User: A tryptophan sits on a helix in the binding site of this target, a YfiT family bacillithiol transferase from Bacillales.

The target sequence is: MVLKDVSNQQLSLHYREGSWDVRTLVHHIADSHLHGYQRTKLILTEDNPAVSTFEENEWVLLEDDKNDIDDSLQLITGIHNRWTRILTSLSEAELNRTMEHPENGVVPLKQMISLYAWHGKHHLEHIKIALRQE

The starting minibinder, 73 residues long, is: MRKFKSIDELMDFILETLIKLMQEPDSEEWEEWVDDNDEALDVLGEILDNGEYKKFENYTKEELEELLKKYNQ

Backbone model:
């Protein structure tokens, strides 16, 4: 995986002025996909579960954001393997199961997980832009 | 450019994109998927980036309907 070869100096690169750096972007992908994975399981096992908001800007301020990315890369790999196994098995009825979001109300699983595709592509492109700037 | 008849079709496309990304990030298969769908992904990215830094969970049903209308223009 290209991210496995990223040097410590490259982790501090930004895709634009004021943005998160590569280190934070990788940790954020791990955190956000863990969050989405957990919500997927809650939706499939509970009836319209109430979920909390994800305060990503506060999560990246915690001390583990300073770590090297190896642990987050392992989390991403494990989460993706298990999450895809669930997603590829879902029926249309399961995709229509819902969660109760504090701001958005009733949100179907299909909507919740589908926008993660853009999220992942979006931040992967941010990382690629940052790495090209050296 | 691929058009979507409903929010369900748009979400199906986005879900398939997510699965491809999660199964084979940085792979030839992922790059081919992106290349094959680059116009759709670029238009969706422009619409989402152009006034939105928000996560997908913040989109209301009304906002999703507007996104679909803008995309199909």
């Amino acid at each position: 995986m290209v991210l496995k070869d990223v040097s410590n100096q490259q982790l501090s690169l930004h895709y634009r002025e004021g943005s998160w750096d590569v280190r934070t972007l990788v940790h954020h992908i791990a955190d956000s996909h863990l969050h989405g994975y957990q919500r997927t399981k809650l939706i499939l096992t509970e009836d319209n579960p109430a979920v909390s908001t994800f305060e990503e800007n506060e999560w990246v301020l915690l001390e583990d954001d300073k770590n090297d990315i190896d642990d987050s890369l392992q989390l991403i790999t494990g989460i993706h393997n298990r999450w895809t196994r669930i997603l590829t098995s879902l029926s249309e009825a399961e995709l229509n199961r819902t969660m109760e979001h504090p701001e958005n109300g009733v949100v179907p699983l299909k909507q919740m997980i589908s926008l993660y595709a853009w999220h992942g592509k979006h931040h992967l492109e941010h990382i690629k832009i940052a790495l090209r700037q050296e | 450019m691929r058009k979507f008849k409903s929010i369900d079709e748009l979400m199906d496309f986005i879900l398939e994109t997510l699965i491809k990304l999660m199964q084979e990030p940085d792979s030839e298969e992922w790059e081919e998927w992106v290349d094959d769908n680059d116009e759709a992904l670029d238009v969706l990215g422009e619409i989402l980036d152009n006034g939105e830094y928000k996560k997908f969970e913040n989109y209301t049903k009304e906002e999703l309907e507007e996104l679909l209308k803008k995309y199909n223009q």

How are mutations to the binder judged?

Model: Each candidate is compared with the baseline, the best design so far. All structures and binding effects are predicted, with no binder made or tested.

User: Does Tyr59Asn/Leu64Lys reduce affinity?

Model: Yes, predicted affinity decreases. In the baseline, loop residue Tyr59 rests against target Leu115 and makes a backbone hydrogen bond to target Gln111, which Leu64 touches from helix 3. The candidate has no reliable pose, but these polar replacements may sacrifice that packing.

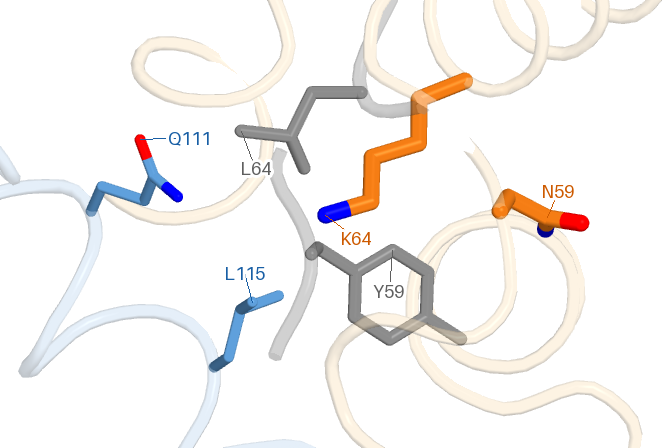
Tyr59Asn/Leu64Lys is overlaid on the baseline pose near target Gln111 and Leu115, with old side chains gray, new ones orange and target residues blue. Here and below, any dashes link polar atoms that lie close in one sampled model; only those that persist from model to model count as bonds in the text.

User: Which direction does binding move with Leu15Phe/Met22Thr?

Model: Downward, in the prediction. On helix 1, Leu15 meets target Leu95 and Ile113, while Met22 meets target His80, Trp83 and Thr84. The new placement is uncertain, and either change of shape could be responsible.

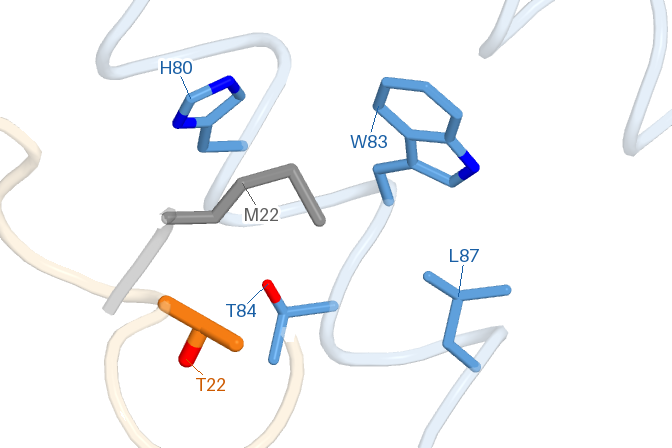
Met22Thr appears beside target His80, Trp83 and Thr84.

User: Does Leu15Gly/Glu57Asn give better affinity than the baseline?

Model: No, poorer affinity is expected. Glycine removes a hydrophobic side chain and tends to loosen helices, while neutral asparagine cannot keep the loop's salt bridge to target Arg39. Both explanations are inferences, since the new contacts are unresolved.

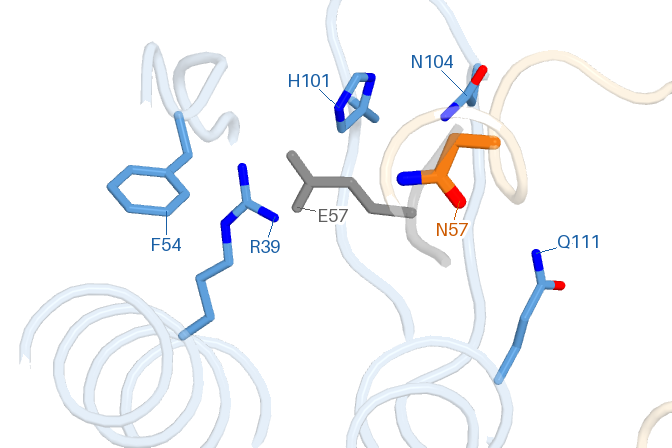
Glu57Asn is overlaid on the baseline pose near target Arg39 and Asn104.

User: Is binding lower or higher after Lys55Arg/Tyr59Lys?

Model: Lower, as modelled. Lys55 lies against target Glu56, and arginine keeps its charge. Losing the ring of Tyr59 beside target Leu115 may matter, though no dependable pose supports this.

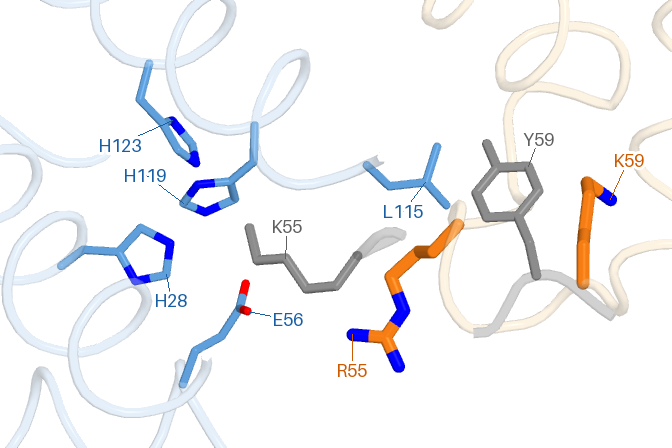
Lys55Arg/Tyr59Lys is overlaid on the baseline pose near target Glu56 and Leu115.

User: How does Lys55Arg/Leu64Val compare with the baseline?

Model: It probably underperforms. Its position on the target is unclear, but the shorter valine might not reach target Gln111. Arginine again comes paired with another mutation, so its own effect is unknown.

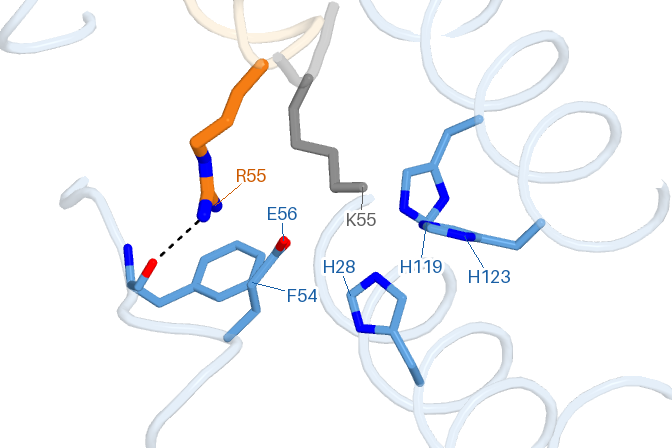
Lys55Arg appears with target Phe54, Glu56 and His119.

User: Does Asp12Pro/Asp26Glu raise, lower or preserve binding?

Model: It lowers predicted binding. Asp12 forms a salt bridge with target Lys110, whereas loop residue Asp26 only grazes target Met1 and Val2. No clear pose emerges, but proline removes the charge and may distort helix 1.

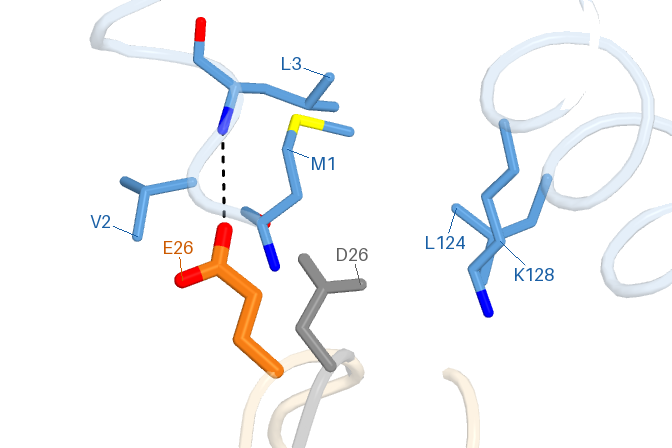
Asp26Glu appears near target Met1 and Val2.

User: Does Met11Phe/Lys55His reduce affinity?

Model: No, predicted affinity rises greatly, and this becomes the baseline. Phe11 keeps methionine's helix 1 contacts with target Lys110, Gln111 and Ser114, though a backbone hydrogen bond to the serine disappears. His55 hydrogen-bonds to target Glu56, which lysine simply leaned on. On helix 2, Asp38 gains a backbone hydrogen bond to target Lys121, and Leu44 settles against target Ser114 and Leu115. Either ring may help seat the binder.

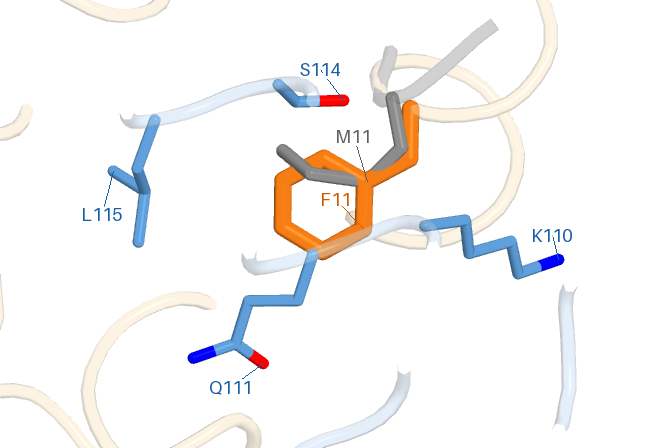
Met11Phe appears among target Lys110, Gln111 and Ser114.

User: Which way does binding move with Asp12Glu/Leu44Pro?

Model: Sharply downward, in the prediction. Glu12 loses the salt bridge to target Lys110 but stays near the like-charged target Glu92. Leu44 covers target Ser114, Leu115 and Trp118, whereas proline only brushes the serine and may kink helix 2. The binder also shifts, losing its Asp38 hydrogen bond.

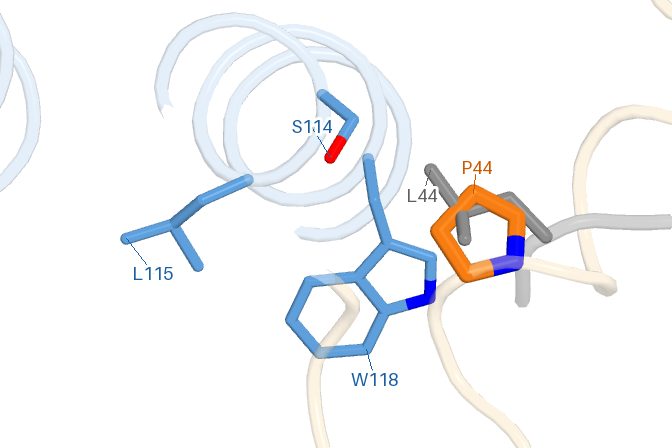
Leu44Pro appears beside target Ser114, Leu115 and Trp118.

User: Does Met22Leu/Glu57Thr/Tyr59Thr improve on the baseline's affinity?

Model: No, computed affinity is far poorer. In a shifted pose, Leu22 trades target Thr84 for His80 and Trp83. Thr57 touches target Asn104 and Val107 but loses the bridge to target Arg39, and Thr59 loses the backbone hydrogen bond to target Gln111. Binder Asp12 loses its salt bridge too, so the new packing apparently cannot repay the polar losses.

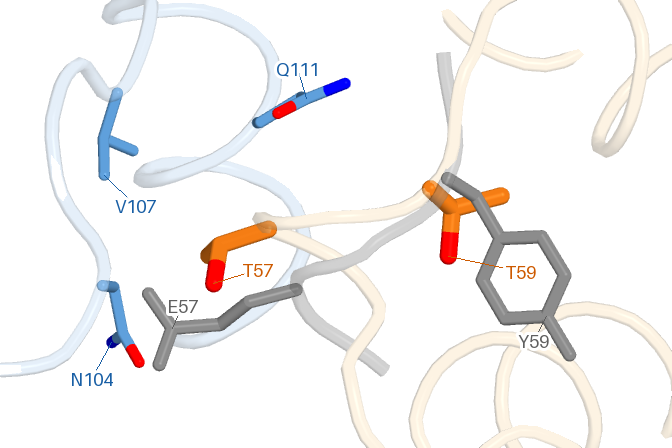
Glu57Thr/Tyr59Thr appears near target Asn104, Val107 and Gln111, with the old binder overlaid on the new pose.

User: Is binding lower or higher after Leu18Met/Ile47Val?

Model: Higher, as modelled, and both mutations carry forward. On helix 1, Leu18 grazes target Ile113, while flexible methionine also brushes target Leu87 and Ala117, perhaps fitting this nonpolar patch better. Position 47 on helix 2 makes no lasting contact either way. Such light contacts leave the gain partly unexplained.

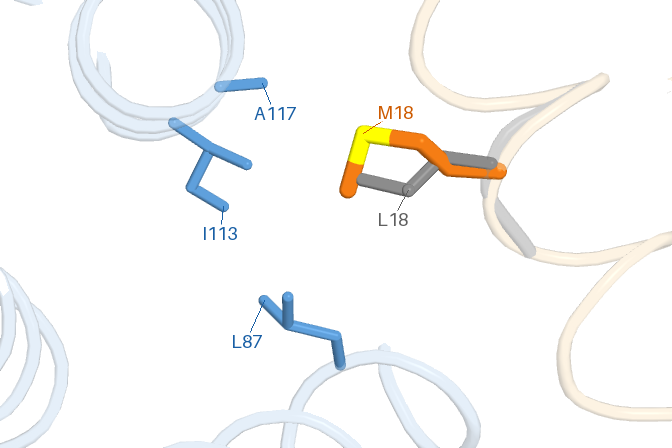
Leu18Met appears among target Leu87, Ile113 and Ala117.

User: Evaluate Asp42Glu/Leu48Trp against the baseline.

Model: It probably underperforms by a wide margin. On helix 2, Asp42 forms a salt bridge with target Lys121, and Leu48 nestles against target Leu115 and Trp118. The candidate cannot be placed reliably, but tryptophan could crowd that patch, or the longer acid could misalign the bridge.

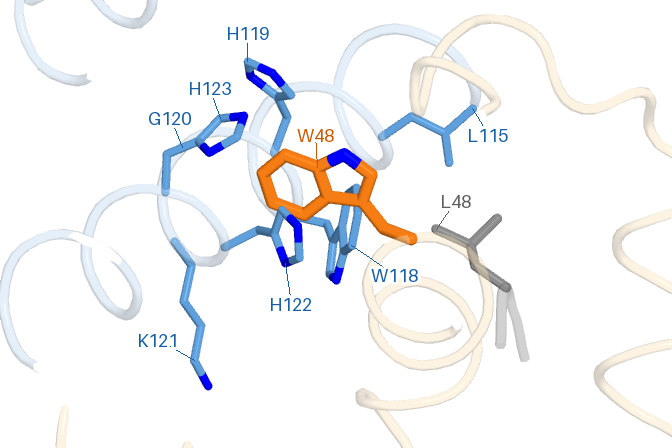
Leu48Trp is overlaid on the baseline pose near target Leu115 and Trp118.

User: Indicate whether Met22Ala/Thr60Ser raises, lowers or preserves binding.

Model: It raises predicted binding and becomes the baseline. Ala22 only skims target Thr84 and Thr88, where methionine sat closely, and loop residue Ser60 likewise eases off target Asn104. Meanwhile, binder Ile19 gains contact with target Leu87, so smaller side chains may let a neighbor settle.

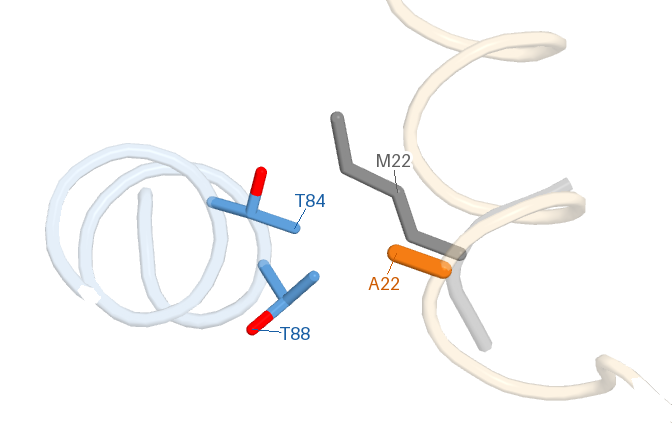
Met22Ala appears beside target Thr84 and Thr88.

User: Does Asp12Glu/Glu57Tyr reduce affinity?

Model: Yes, predicted affinity falls steeply. Glu57 bridges to target Arg39 and hydrogen-bonds to target Tyr116 and, through backbone, Asn104. Bulky, neutral tyrosine probably disrupts this network, and lengthening Asp12 may disturb its bridge to target Lys110. The new contacts remain uncertain.

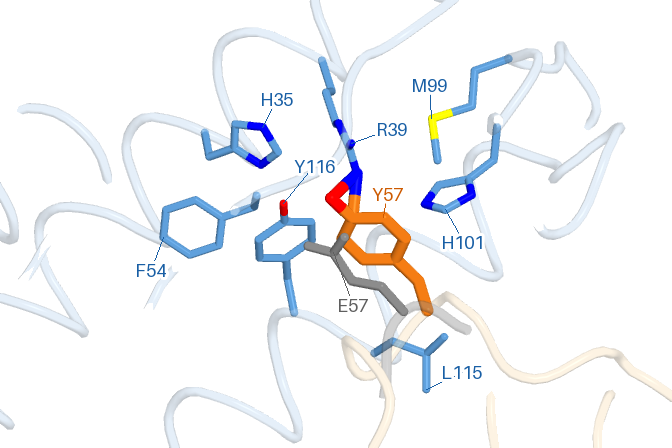
Glu57Tyr appears with target Arg39, His101 and Tyr116.

User: Where does binding go with Phe11Val/Ser60Gly/Leu64His?

Model: Far downward, in the prediction. Phe11 and Leu64 both press against target Gln111, which Ser60 touches lightly. Smaller valine and more polar histidine may weaken that cluster, and glycine may slacken the loop, though no trustworthy pose shows this.

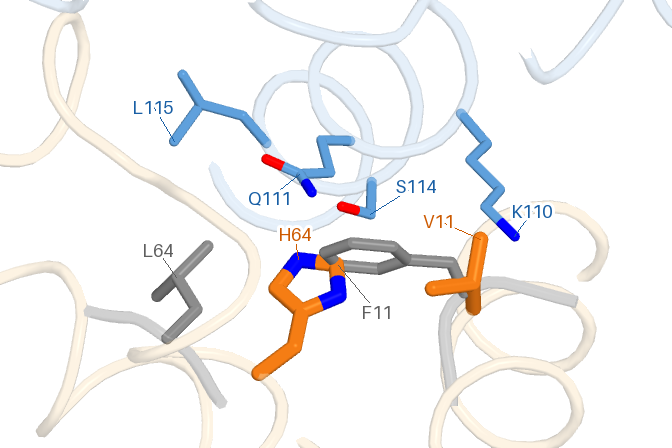
Phe11Val/Leu64His appears around target Lys110, Gln111 and Ser114.

User: Does Asp8Glu/Asp42Gly give better affinity than the baseline?

Model: No, much poorer affinity is expected. Asp8 on helix 1 scarcely reaches target Lys110, whereas Asp42 pairs with target Lys121. Glycine removes that charge and may destabilize helix 2, although the candidate's arrangement is unresolved.

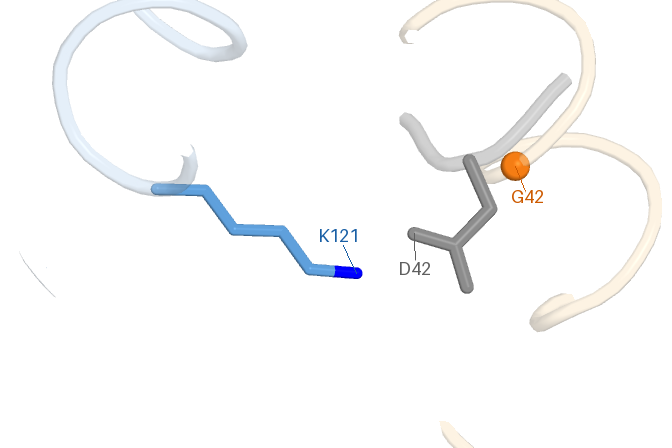
Asp42Gly is overlaid on the baseline pose beside target Lys121.

User: Is binding lower or higher after Leu48Met/Asn50Met/Asn58Asp?

Model: Higher, as computed, and all three are kept. Met48 retains contact with target Leu115 and Trp118, though binder Leu44 loses touch with that tryptophan. In the loop, Asp58 makes a backbone hydrogen bond to target Asn104, which Asn58 only grazed. Position 50 on helix 2 has no stable contact before or after. The new bond may help, but no mutation is isolated.

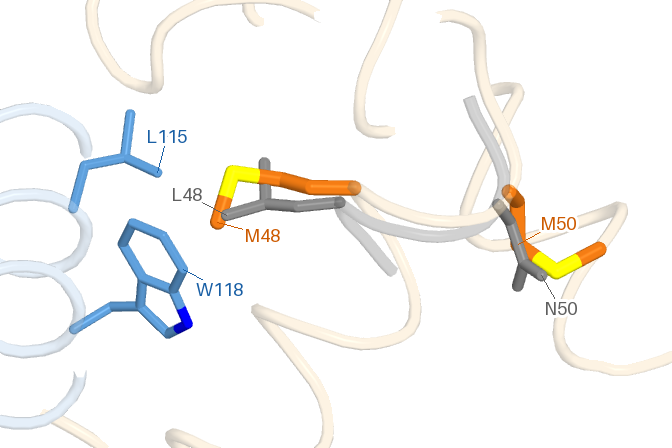
Leu48Met/Asn50Met appears with target Leu115 and Trp118.

User: Which design is best overall?

Model: That last candidate, which is predicted to bind far better than the start. It carries Met11Phe/Leu18Met/Met22Ala/Ile47Val/Leu48Met/Asn50Met/Lys55His/Asn58Asp/Thr60Ser.

Its sequence is: MRKFKSIDELFDFILETMIKLAQEPDSEEWEEWVDDNDEALDVLGEVMDMGEYKHFEDYSKEELEELLKKYNQ

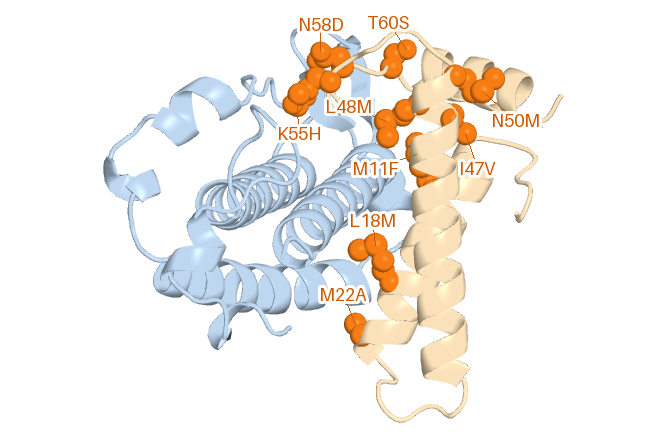
The final complex shows the target in pale blue and the binder in pale orange, with mutated side chains as orange spheres.

User: What does this target want from a binder?

Model: The predictions favor hydrophobic packing bordered by acids, although grouped mutations make each preference tentative. Binder Phe11 and Leu64 cover target Gln111, Met18 and Ile19 meet target Leu87, and Leu15 meets target Ile113. Binder Leu41, Leu44, Met48 and Phe56 cover the patch around target Leu115 and Trp118.

Among the acids, binder Asp8 and Asp12 pair with target Lys110, Asp38 and Asp42 with target Lys121, and Glu57 with target Arg39. The favored loop also offers His55 to target Glu56, makes backbone hydrogen bonds to target Asn104, and keeps Tyr59. Small residues suffice at binder positions 22 and 60.

The predictions disfavor candidates that remove or lengthen the bridging acids, put proline or glycine in the helices, place tryptophan at 48, or swap Tyr59 or Leu64 for smaller or more polar residues.